Ribose-5-phosphate isomerase and a nanobody: how side-chain changes shift predicted binding

The surface covered here is built from a helix and a nearby loop of the target, ribose-5-phosphate isomerase from the Patescibacteria group, an enzyme that interconverts ribose-5-phosphate and ribulose-5-phosphate. The helix offers greasy F103 and L108 among charged or polar neighbors: E98, S99, R102, E111 and H112. The loop, P141 to E145, exposes a proline, small polar residues and backbone, then leads into T146 and R147. The binder is a nanobody, and both chains are numbered sequentially as shown.

Target sequence: MKILITSDHAGFELKNALFRFLKEKKFEVVDYGPDKLDPNDDYPDFVAPVAEKISADETGKTFGVVIGGSGQGEAMCANRFPRIRAAVFYGDKRLNLESEKRFGLLSLSREHNDANILAIGARFVSEEETKKAVLLWLETPFSGETRHLRRLEKIDLLAPSNRVDI

Starting nanobody sequence: EVQLVESGGGLVQPGGSLRLSCAASGRTFSISAVGWFRQAPGQEREFVALIYLDTGITDYSDSAKGRFTISRDNAKNTVYLQMNSLKPEDTGVYFCAAKDDDDNYQVYWGQGTQVTVSS

The two are predicted to dock like this:
């Protein structure tokens, strides 16, 4: 399992904290920047390389965490790429309860939708909740049920077959 | 509605084995996954293992890996937890839980079975 993380300026500090946390947990993690805080940066410049790398990964073992102010634009950007399934984490009180945390939307994004990018809003989700959420999300398998596979195939058929060269 | 009945708990010495059963009845055709949780006195209920019934994909807690095996018999609507190399830390009430994706993501719980690991 390989993890790619990135942010814009709003997610810069949370990205760095999450990177250190995942390294300490012995994950293979790669920081796609930024290396320096730039209050004028634009999230598509950082999200697009992560989404492209995961889109091209045939192993299905590369995952992304993209961190912005709200996470919404980051997910919208990532979802423009073929085979990307970005989900937004909005926070979930169930993460504080061991018997309930596996039964929320975060786990469902993996179990049913085979999400491969998690988008996080640093202005709305704490560092501690982010760590809990990312660990649960990474450990949650895709269930593999035929109905979910069929629906994912239909989503993939919606992807543009051609893009303008630029 | 789904009803779950656990069985197979008991008293066992450290290093021993037990096999827990979770039998499901009622509206079982829409259950997507079954899991085991455990609760020691004064502790919150913690995850042990889970199996997705259609695919047989499994997930284990760190404390269960290598010692416990979850398995299923879909014809009998029953899920098993084989527990080997039991430790005093494994003592608690073991609950099965069934996830019903077609009933608003309802989770059904059994009544629990006591496991006591003591010399």
């Amino acid at each position: 399992m390989k993890i790619l993380i990135t942010s814009d300026h709003a997610g810069f500090e949370l990205k760095n904290a999450l990177f250190r946390f995942l390294k300490e947990k012995k994950f293979e993690v790669v920081d796609y920047g930024p290396d320096k805080l730039d209050p004028n940066d634009d999230y598509p410049d950082f999200v697009a390389p992560v989404a492209e790398k995961i889109s091209a990964d045939e192993t299905g073992k590369t995952f992304g965490v993209v961190i912005g102010g709200s996470g919404q634009g980051e997910a919208m950007c990532a979802n423009r790429f073929p085979r990307i399934r970005a989900a937004v984490f909005y926070g979930d009180k169930r993460l504080n309860l061991e018997s309930e945390k596996r039964f929320g939307l975060l786990s469902l994004s993996r179990e049913h939708n085979d999400a491969n990018i998690l988008a996080i809003g640093a202005r709305f989700v704490s560092e501690e909740e982010t760590k809990k959420a990312v660990l649960l999300w990474l450990e949650t398998p895709f269930s593999g049920e035929t109905r979910h596979l069929r629906r994912l195939e239909k989503i993939d058929l919606l992807a543009p077959s051609n893009r303008v060269d630029i | 509605e789904v009803q779950l009945v656990e069985s197979g708990g008991g008293l066992v010495q450290p290093g021993g084995s037990l096999r827990l059963s979770c039998a499901a009845s009622g509206r079982t055709f829409s259950i997507s996954a079954v899991g085991w949780f455990r609760q020691a006195p004064g502790q919150e209920r913690e995850f042990v293992a889970l199996i997705y019934l259609d695919t047989g994909i499994t997930d284990y807690s760190d404390s269960a890996k290598g010692r416990f095996t979850i398995s299923r018999d879909n014809a009998k609507n029953t899920v098993y937890l084989q527990m080997n190399s039991l430790k005093p830390e494994d003592t608690g009430v073991y609950f099965c839980a069934a996830k019903d994706d077609d009933d608003n993501y309802q989770v059904y719980w059994g009544q629990g079975t006591q496991v006591t690991v003591s010399s």

In the starting complex, the binder's framework and V107 covered the F103 side of the helix. CDR2 lay over the loop through Y52, D54, T55, I57 and D59, while CDR3 placed K99 by E111, Y105 by L108 and H112, and D101 and D102 by R147. All structures and effects described here are computed, not measured; they are plausible but untested.

The first mutant was D101N/V107M, both in CDR3, and it was predicted to weaken binding. In the start, the binder's D101 hydrogen-bonded to the target's H112 and formed a salt bridge with R147, though it also sat near the like-charged E145. V107 rested against F103. The model could not place the mutant reliably, so its new contacts are unknown. Asparagine has no charge to pair with R147, which may have contributed, but V107M changed too. The start remained the running best.

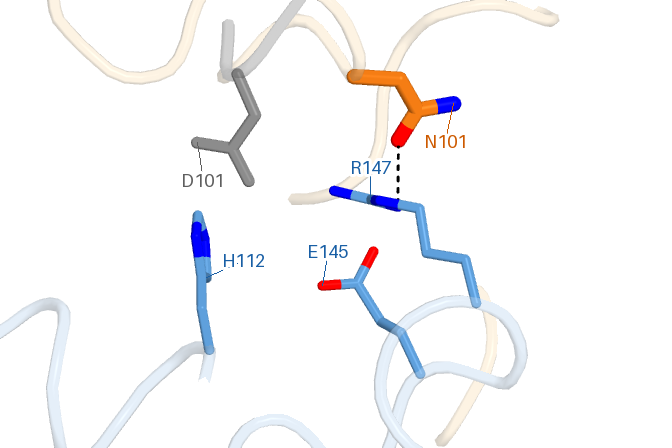
Close-up of D101N, with the old side chain in gray, the new one in orange, and target residues H112, E145 and R147 in blue. The close-ups each come from a single predicted structure, whose polar contacts are dashed; the text follows the consensus of the predictions, so the two can differ.

S32T/K99P changed CDR1 and CDR3 of the start, and was expected to be a much weaker binder. S32 had only grazed the target's E145, whereas K99 had formed a salt bridge with E111. Proline cannot make that charge pair, a possible reason for the drop. No trustworthy arrangement emerged for the mutant, and the two mutations were not separated. The start was kept.

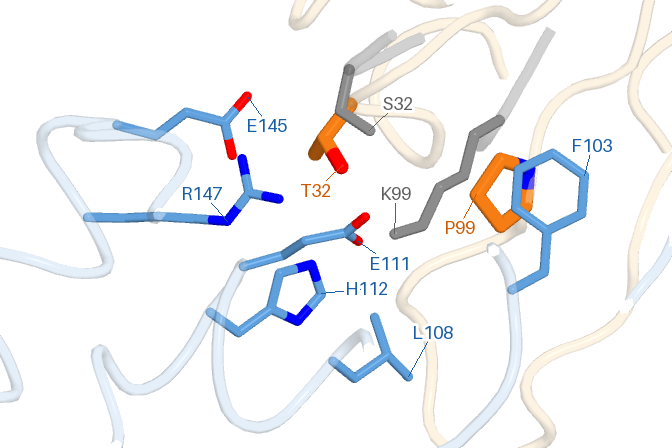
Close-up of S32T and K99P near target residues F103, L108, E111, H112, E145 and R147.

Y52W/D54N/D101H put two mutations in CDR2 and one in CDR3, and was predicted to weaken binding greatly. The binder's Y52 had hydrogen-bonded to E111 and lain against E111, P141 and S143; D54 had touched E145; D101 had reached H112 and R147. Tryptophan keeps an aromatic ring but lacks tyrosine's hydroxyl, which may matter beside E111. The mutant's pose was unreliable, so blame cannot be divided among the three. The start carried on.

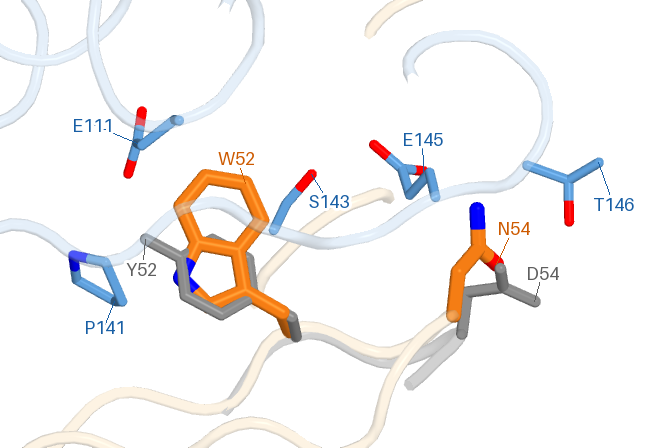
Close-up of Y52W and D54N laid onto the earlier pose, with target residues E111, P141, S143, E145 and T146.

Y52N/T55R, both in CDR2, was also expected to be a far weaker binder than the start. Besides the Y52 contacts just described, the start had T55 hydrogen-bonding through its side chain to the backbone of the target's S143 and touching G144. Asparagine has no aromatic ring to cover P141, a plausible part of the loss. The model gave no dependable view of what either new side chain did, and the running best was unchanged.

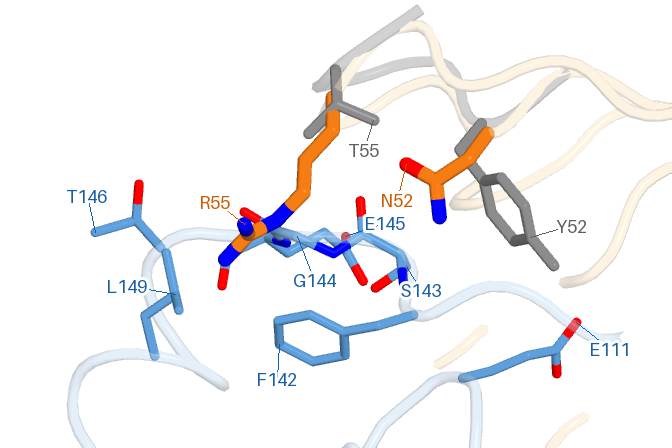
Close-up of Y52N and T55R laid onto the earlier pose, with target residues E111, F142, S143, G144, E145, T146 and L149.

T55R/D102Y paired the same arginine in CDR2 with a CDR3 mutation, and was predicted to leave binding about the same. R55 still touched G144, but its side chain now hydrogen-bonded to the backbone of G144 instead of S143. Y102 rested against R147, where D102 had made a salt bridge. The binder's D54 gained a hydrogen bond to the backbone of T146, while I57 lost P141. These gains and losses may have offset one another. With no clear gain, neither mutation was carried forward.

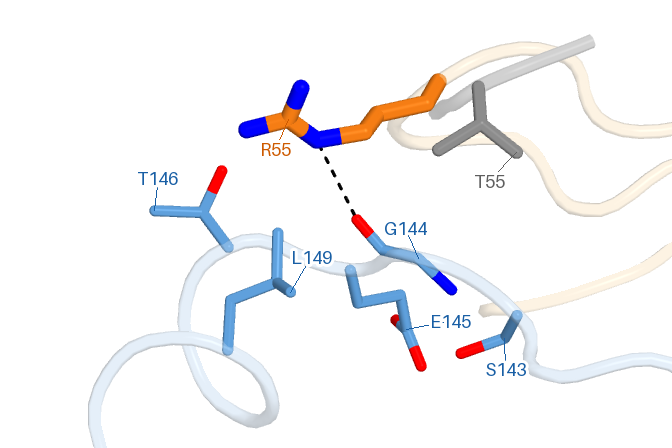
Close-up of T55R against target residues S143, G144, E145, T146 and L149.

D54E/T55S/V107I combined three conservative mutations, two in CDR2 and one in CDR3, and was predicted to strengthen binding. E54 still touched E145 and remained close to its like charge, but also contacted T146 and hydrogen-bonded to both its side chain and its backbone. S55 kept the contacts of T55 with S143 and G144, and I107 stayed against F103. The longer acidic side chain reaching T146 is a likely contributor, though the three were not tested apart. All three were carried forward in the new running best.

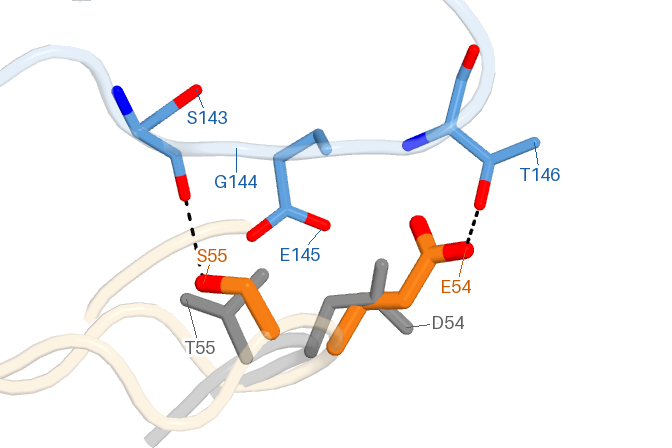
Close-up of D54E and T55S with target residues S143, G144, E145 and T146.

E54D/K99L/N104Y returned position 54 to aspartate and changed two CDR3 residues; it was expected to be a weaker binder than the running best. D54 kept its hydrogen bonds to T146 but no longer lay against it, and its backbone bonded to E145. S55 also gained hydrogen bonds to E145. Y104 added contacts with L108 and H112, where N104 had none. L99 stayed on F103 but lost K99's salt bridge with E111, perhaps enough to outweigh the gains. The running best stood.

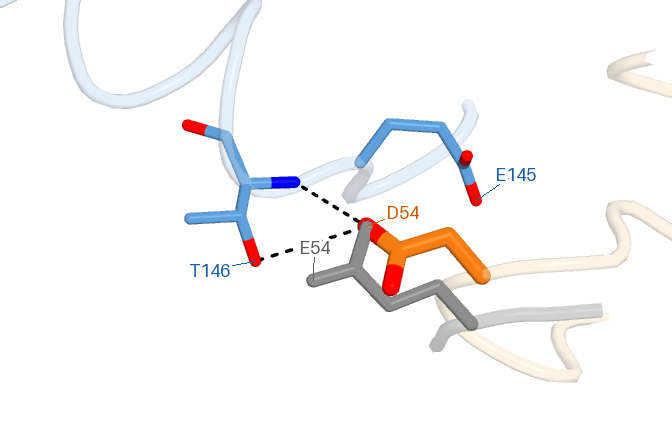
Close-up of E54D near target residues E145 and T146.

Y52N/I107F joined a CDR2 mutation to one in CDR3, and was predicted to weaken binding greatly. In the running best, Y52 still engaged E111, P141 and S143, and I107 still covered F103. Asparagine again removes the aromatic ring over P141, which could explain part of the drop. Phenylalanine at 107 is also greasy, but its own effect is hidden by the pairing and by an unreliable pose. Neither mutation was kept.

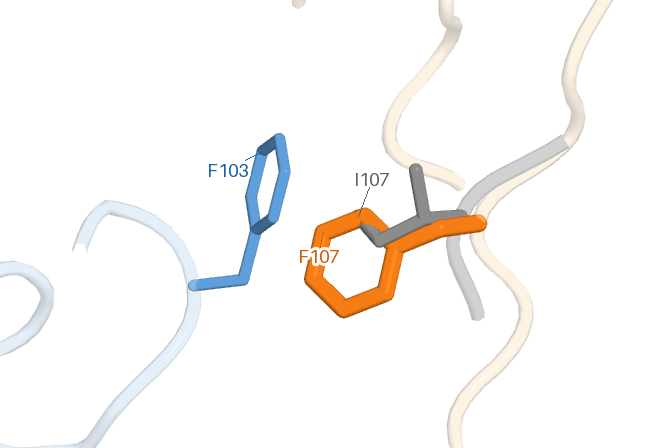
Close-up of I107F laid onto the earlier pose, with target residue F103.

L53K/I57L/I107G, two mutations in CDR2 and one in CDR3, was expected to be a much weaker binder. L53 had no lasting contact with the target, and I57 only brushed the loop from P141 to G144. I107, by contrast, lay against F103. Glycine has no side chain to cover that ring, so I107G is a reasonable suspect, though not an isolated one. The mutant's contacts could not be modelled with confidence, and the running best remained.

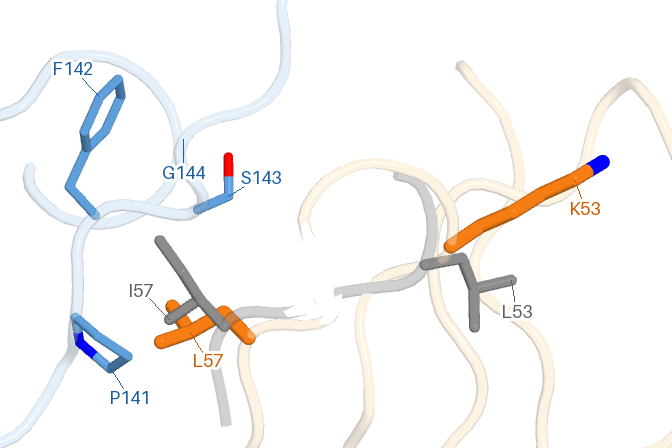
Close-up of L53K and I57L near target residues P141, F142, S143 and G144.

S55Q/D102W changed one residue each in CDR2 and CDR3, and was predicted to weaken binding. Q55 still touched G144, but its side-chain hydrogen bond moved from the backbone of S143 to that of G144. W102 made no lasting contact, whereas D102 had formed a salt bridge with R147; that lost charge pair may have cost something. New contacts from E44 to E98, I57 to S143 and W109 to F103 did not rescue the ranking. The running best was retained.

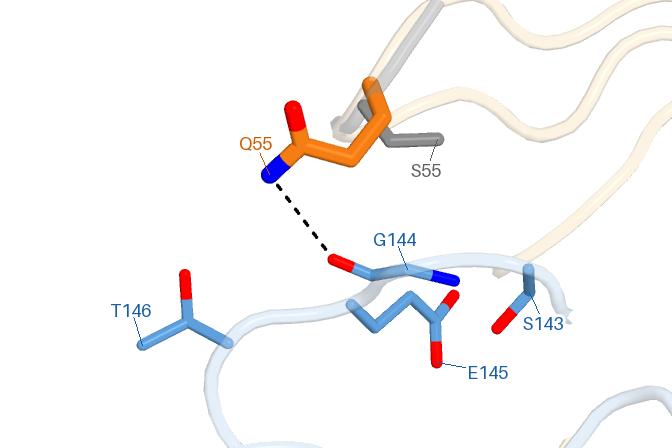
Close-up of S55Q with target residues S143, G144, E145 and T146.

S55P/D101P placed a proline in both CDR2 and CDR3, and was expected to be a far weaker binder. S55 had hydrogen-bonded to the backbone of S143, and D101 had held a salt bridge with R147. Proline's side chain can supply neither interaction, a simple candidate for the loss. The two prolines came together and the pose was not dependable, so their shares are unknown. Both were dropped.

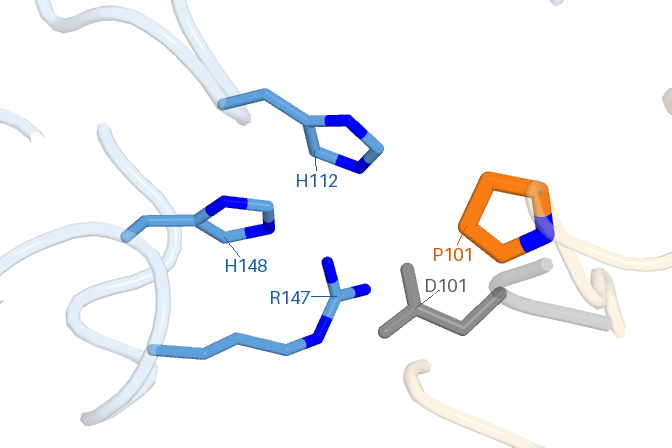
Close-up of D101P laid onto the earlier pose, with target residues H112, R147 and H148.

Y52K/E54N, both in CDR2, was predicted to weaken binding greatly. Y52 had spanned E111, P141 and S143, while E54 had touched E145 and T146 and hydrogen-bonded to T146. Lysine brings a positive charge near E111 but no aromatic ring for P141, which may be why the charge did not compensate. The model did not settle on a clear arrangement, and the running best kept Y52 and E54.

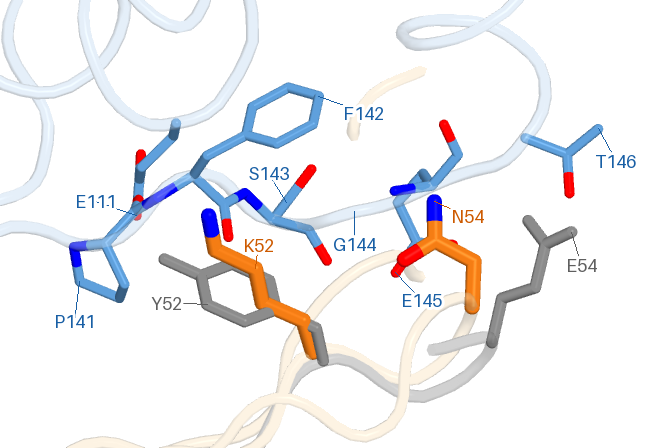
Close-up of Y52K and E54N laid onto the earlier pose, with target residues E111, P141, F142, S143, G144, E145 and T146.

E54N/S55N/D101Q changed two neighbors in CDR2 and one residue in CDR3, and was expected to be a much weaker binder. The original side chains had bonded to T146, to the backbone of S143 and to R147, respectively. Glutamine is polar but uncharged, so it cannot replace D101's salt bridge, one possible cause. With three mutations and no reliable pose, nothing finer can be said. None was adopted.

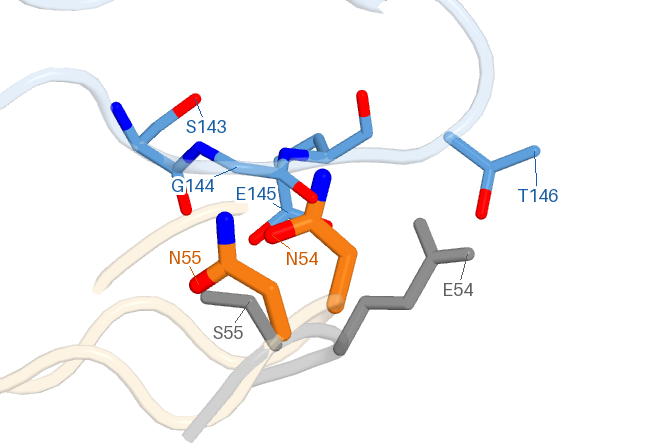
Close-up of E54N and S55N laid onto the earlier pose, with target residues S143, G144, E145 and T146.

Y52R/S55I/D59E, all in CDR2, was predicted to weaken binding greatly. Y52 and S55 had their usual contacts with E111 and the loop, and D59 had made a salt bridge with R102 while touching P141. Glutamate keeps D59's charge, but isoleucine cannot replace the side-chain hydrogen bond of S55, which may have hurt. The mutant could not be placed confidently or its mutations separated. The running best was unaltered.

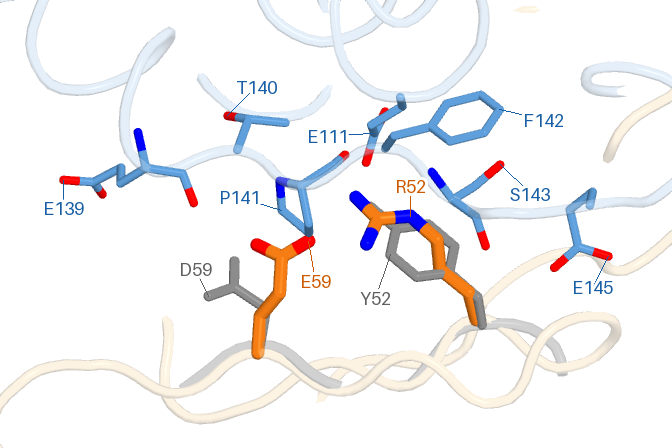
Close-up of Y52R and D59E laid onto the earlier pose, with target residues E111, E139, T140, P141, F142, S143 and E145.

S55I/Y105A/I107L reused the isoleucine in CDR2 and added two CDR3 mutations; it was expected to be a far weaker binder. Y105 had covered L108 and H112, and I107 had covered F103. Alanine is too small to replace the tyrosine ring, a likely but unproven contributor. Leucine is still greasy, so the contacts do not show whether it did harm. All three were left out of the running best.

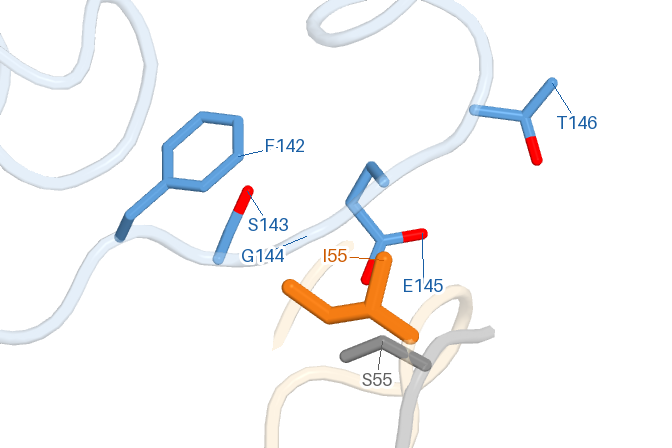
Close-up of S55I laid onto the earlier pose, with target residues F142, S143, G144, E145 and T146.

A33P/D59S paired a CDR1 mutation with one in CDR2, and was predicted to strengthen binding. P33 rested against F103, where A33 had no lasting contact. S59 replaced the salt bridge to R102 with a hydrogen bond and still touched P141. L50 and Y52 also gained R102, and A97 gained F103; E54 no longer lay against T146, and Y105 lost H112. Extra nonpolar cover over F103 may have helped, but the pair was not split. Both mutations were carried forward.

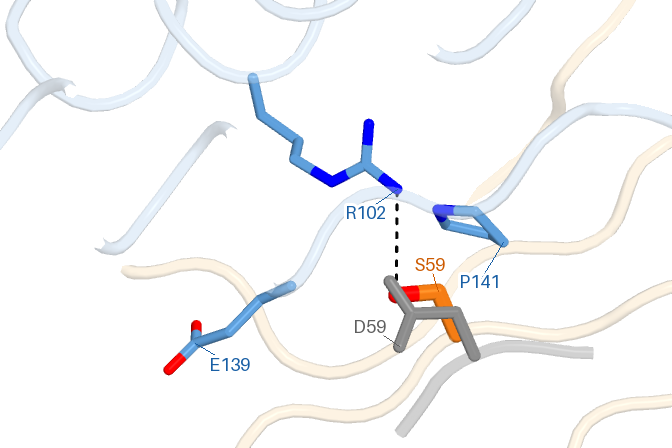
Close-up of D59S with target residues R102, E139 and P141.

That last mutant was the overall best, carrying A33P/D54E/T55S/D59S/V107I relative to the start. It was predicted to be a far stronger binder than the start, with moderate confidence in the interface.

Final nanobody sequence: EVQLVESGGGLVQPGGSLRLSCAASGRTFSISPVGWFRQAPGQEREFVALIYLESGITSYSDSAKGRFTISRDNAKNTVYLQMNSLKPEDTGVYFCAAKDDDDNYQIYWGQGTQVTVSS

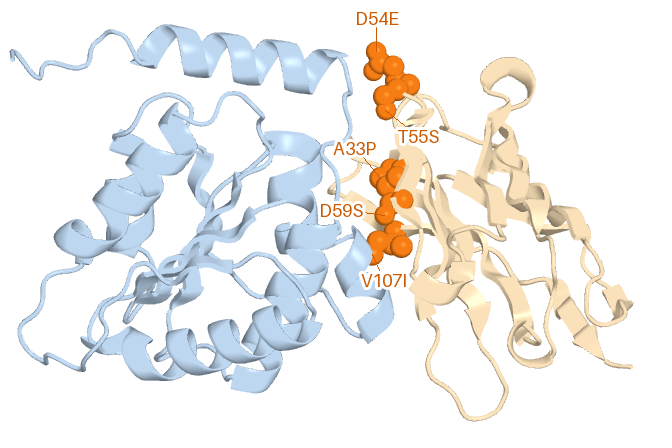
The whole final complex, with the target in pale blue, the binder in pale orange, and the side chains that differ from the start as orange spheres.

What this target wants, as far as the predictions go, is a nanobody that covers F103 with nonpolar side chains and meets the loop with well-placed polar ones. On the F103 side, the final design used P33, F37, A97 and I107. At 107, isoleucine belonged to an improved mutant, while those with methionine, phenylalanine, glycine or leucine fell, always alongside other mutations. Y105 over L108 is worth keeping, since its only replacement, alanine, came in a much weaker mutant.

Over the loop, Y52 looks the most valuable: tryptophan, asparagine, lysine and arginine all appeared in much weaker mutants, and none combines an aromatic ring with a hydroxyl. At 54, the predictions favor glutamate, which hydrogen-bonds to T146 despite lying near E145; asparagine was repeatedly part of large losses. At 55, a small hydroxyl side chain is the safest choice. Proline, asparagine and isoleucine accompanied large losses and glutamine a plain one, while arginine was neutral in one pairing and much worse in another. At 59, serine's hydrogen bond to R102 sufficed in the best design.

In CDR3, D101 should probably stay acidic to face R147, as asparagine, histidine, proline and glutamine all came with losses. K99 is less certain: proline and leucine accompanied weaker predictions, yet the final design shows K99 against F103 without its earlier salt bridge to E111. The mutations to avoid first are those that strip the ring from Y52, the charge from D101 or the small hydroxyl from position 55. Because nearly every lesson comes from combined mutations, single mutants would be the best way to test them.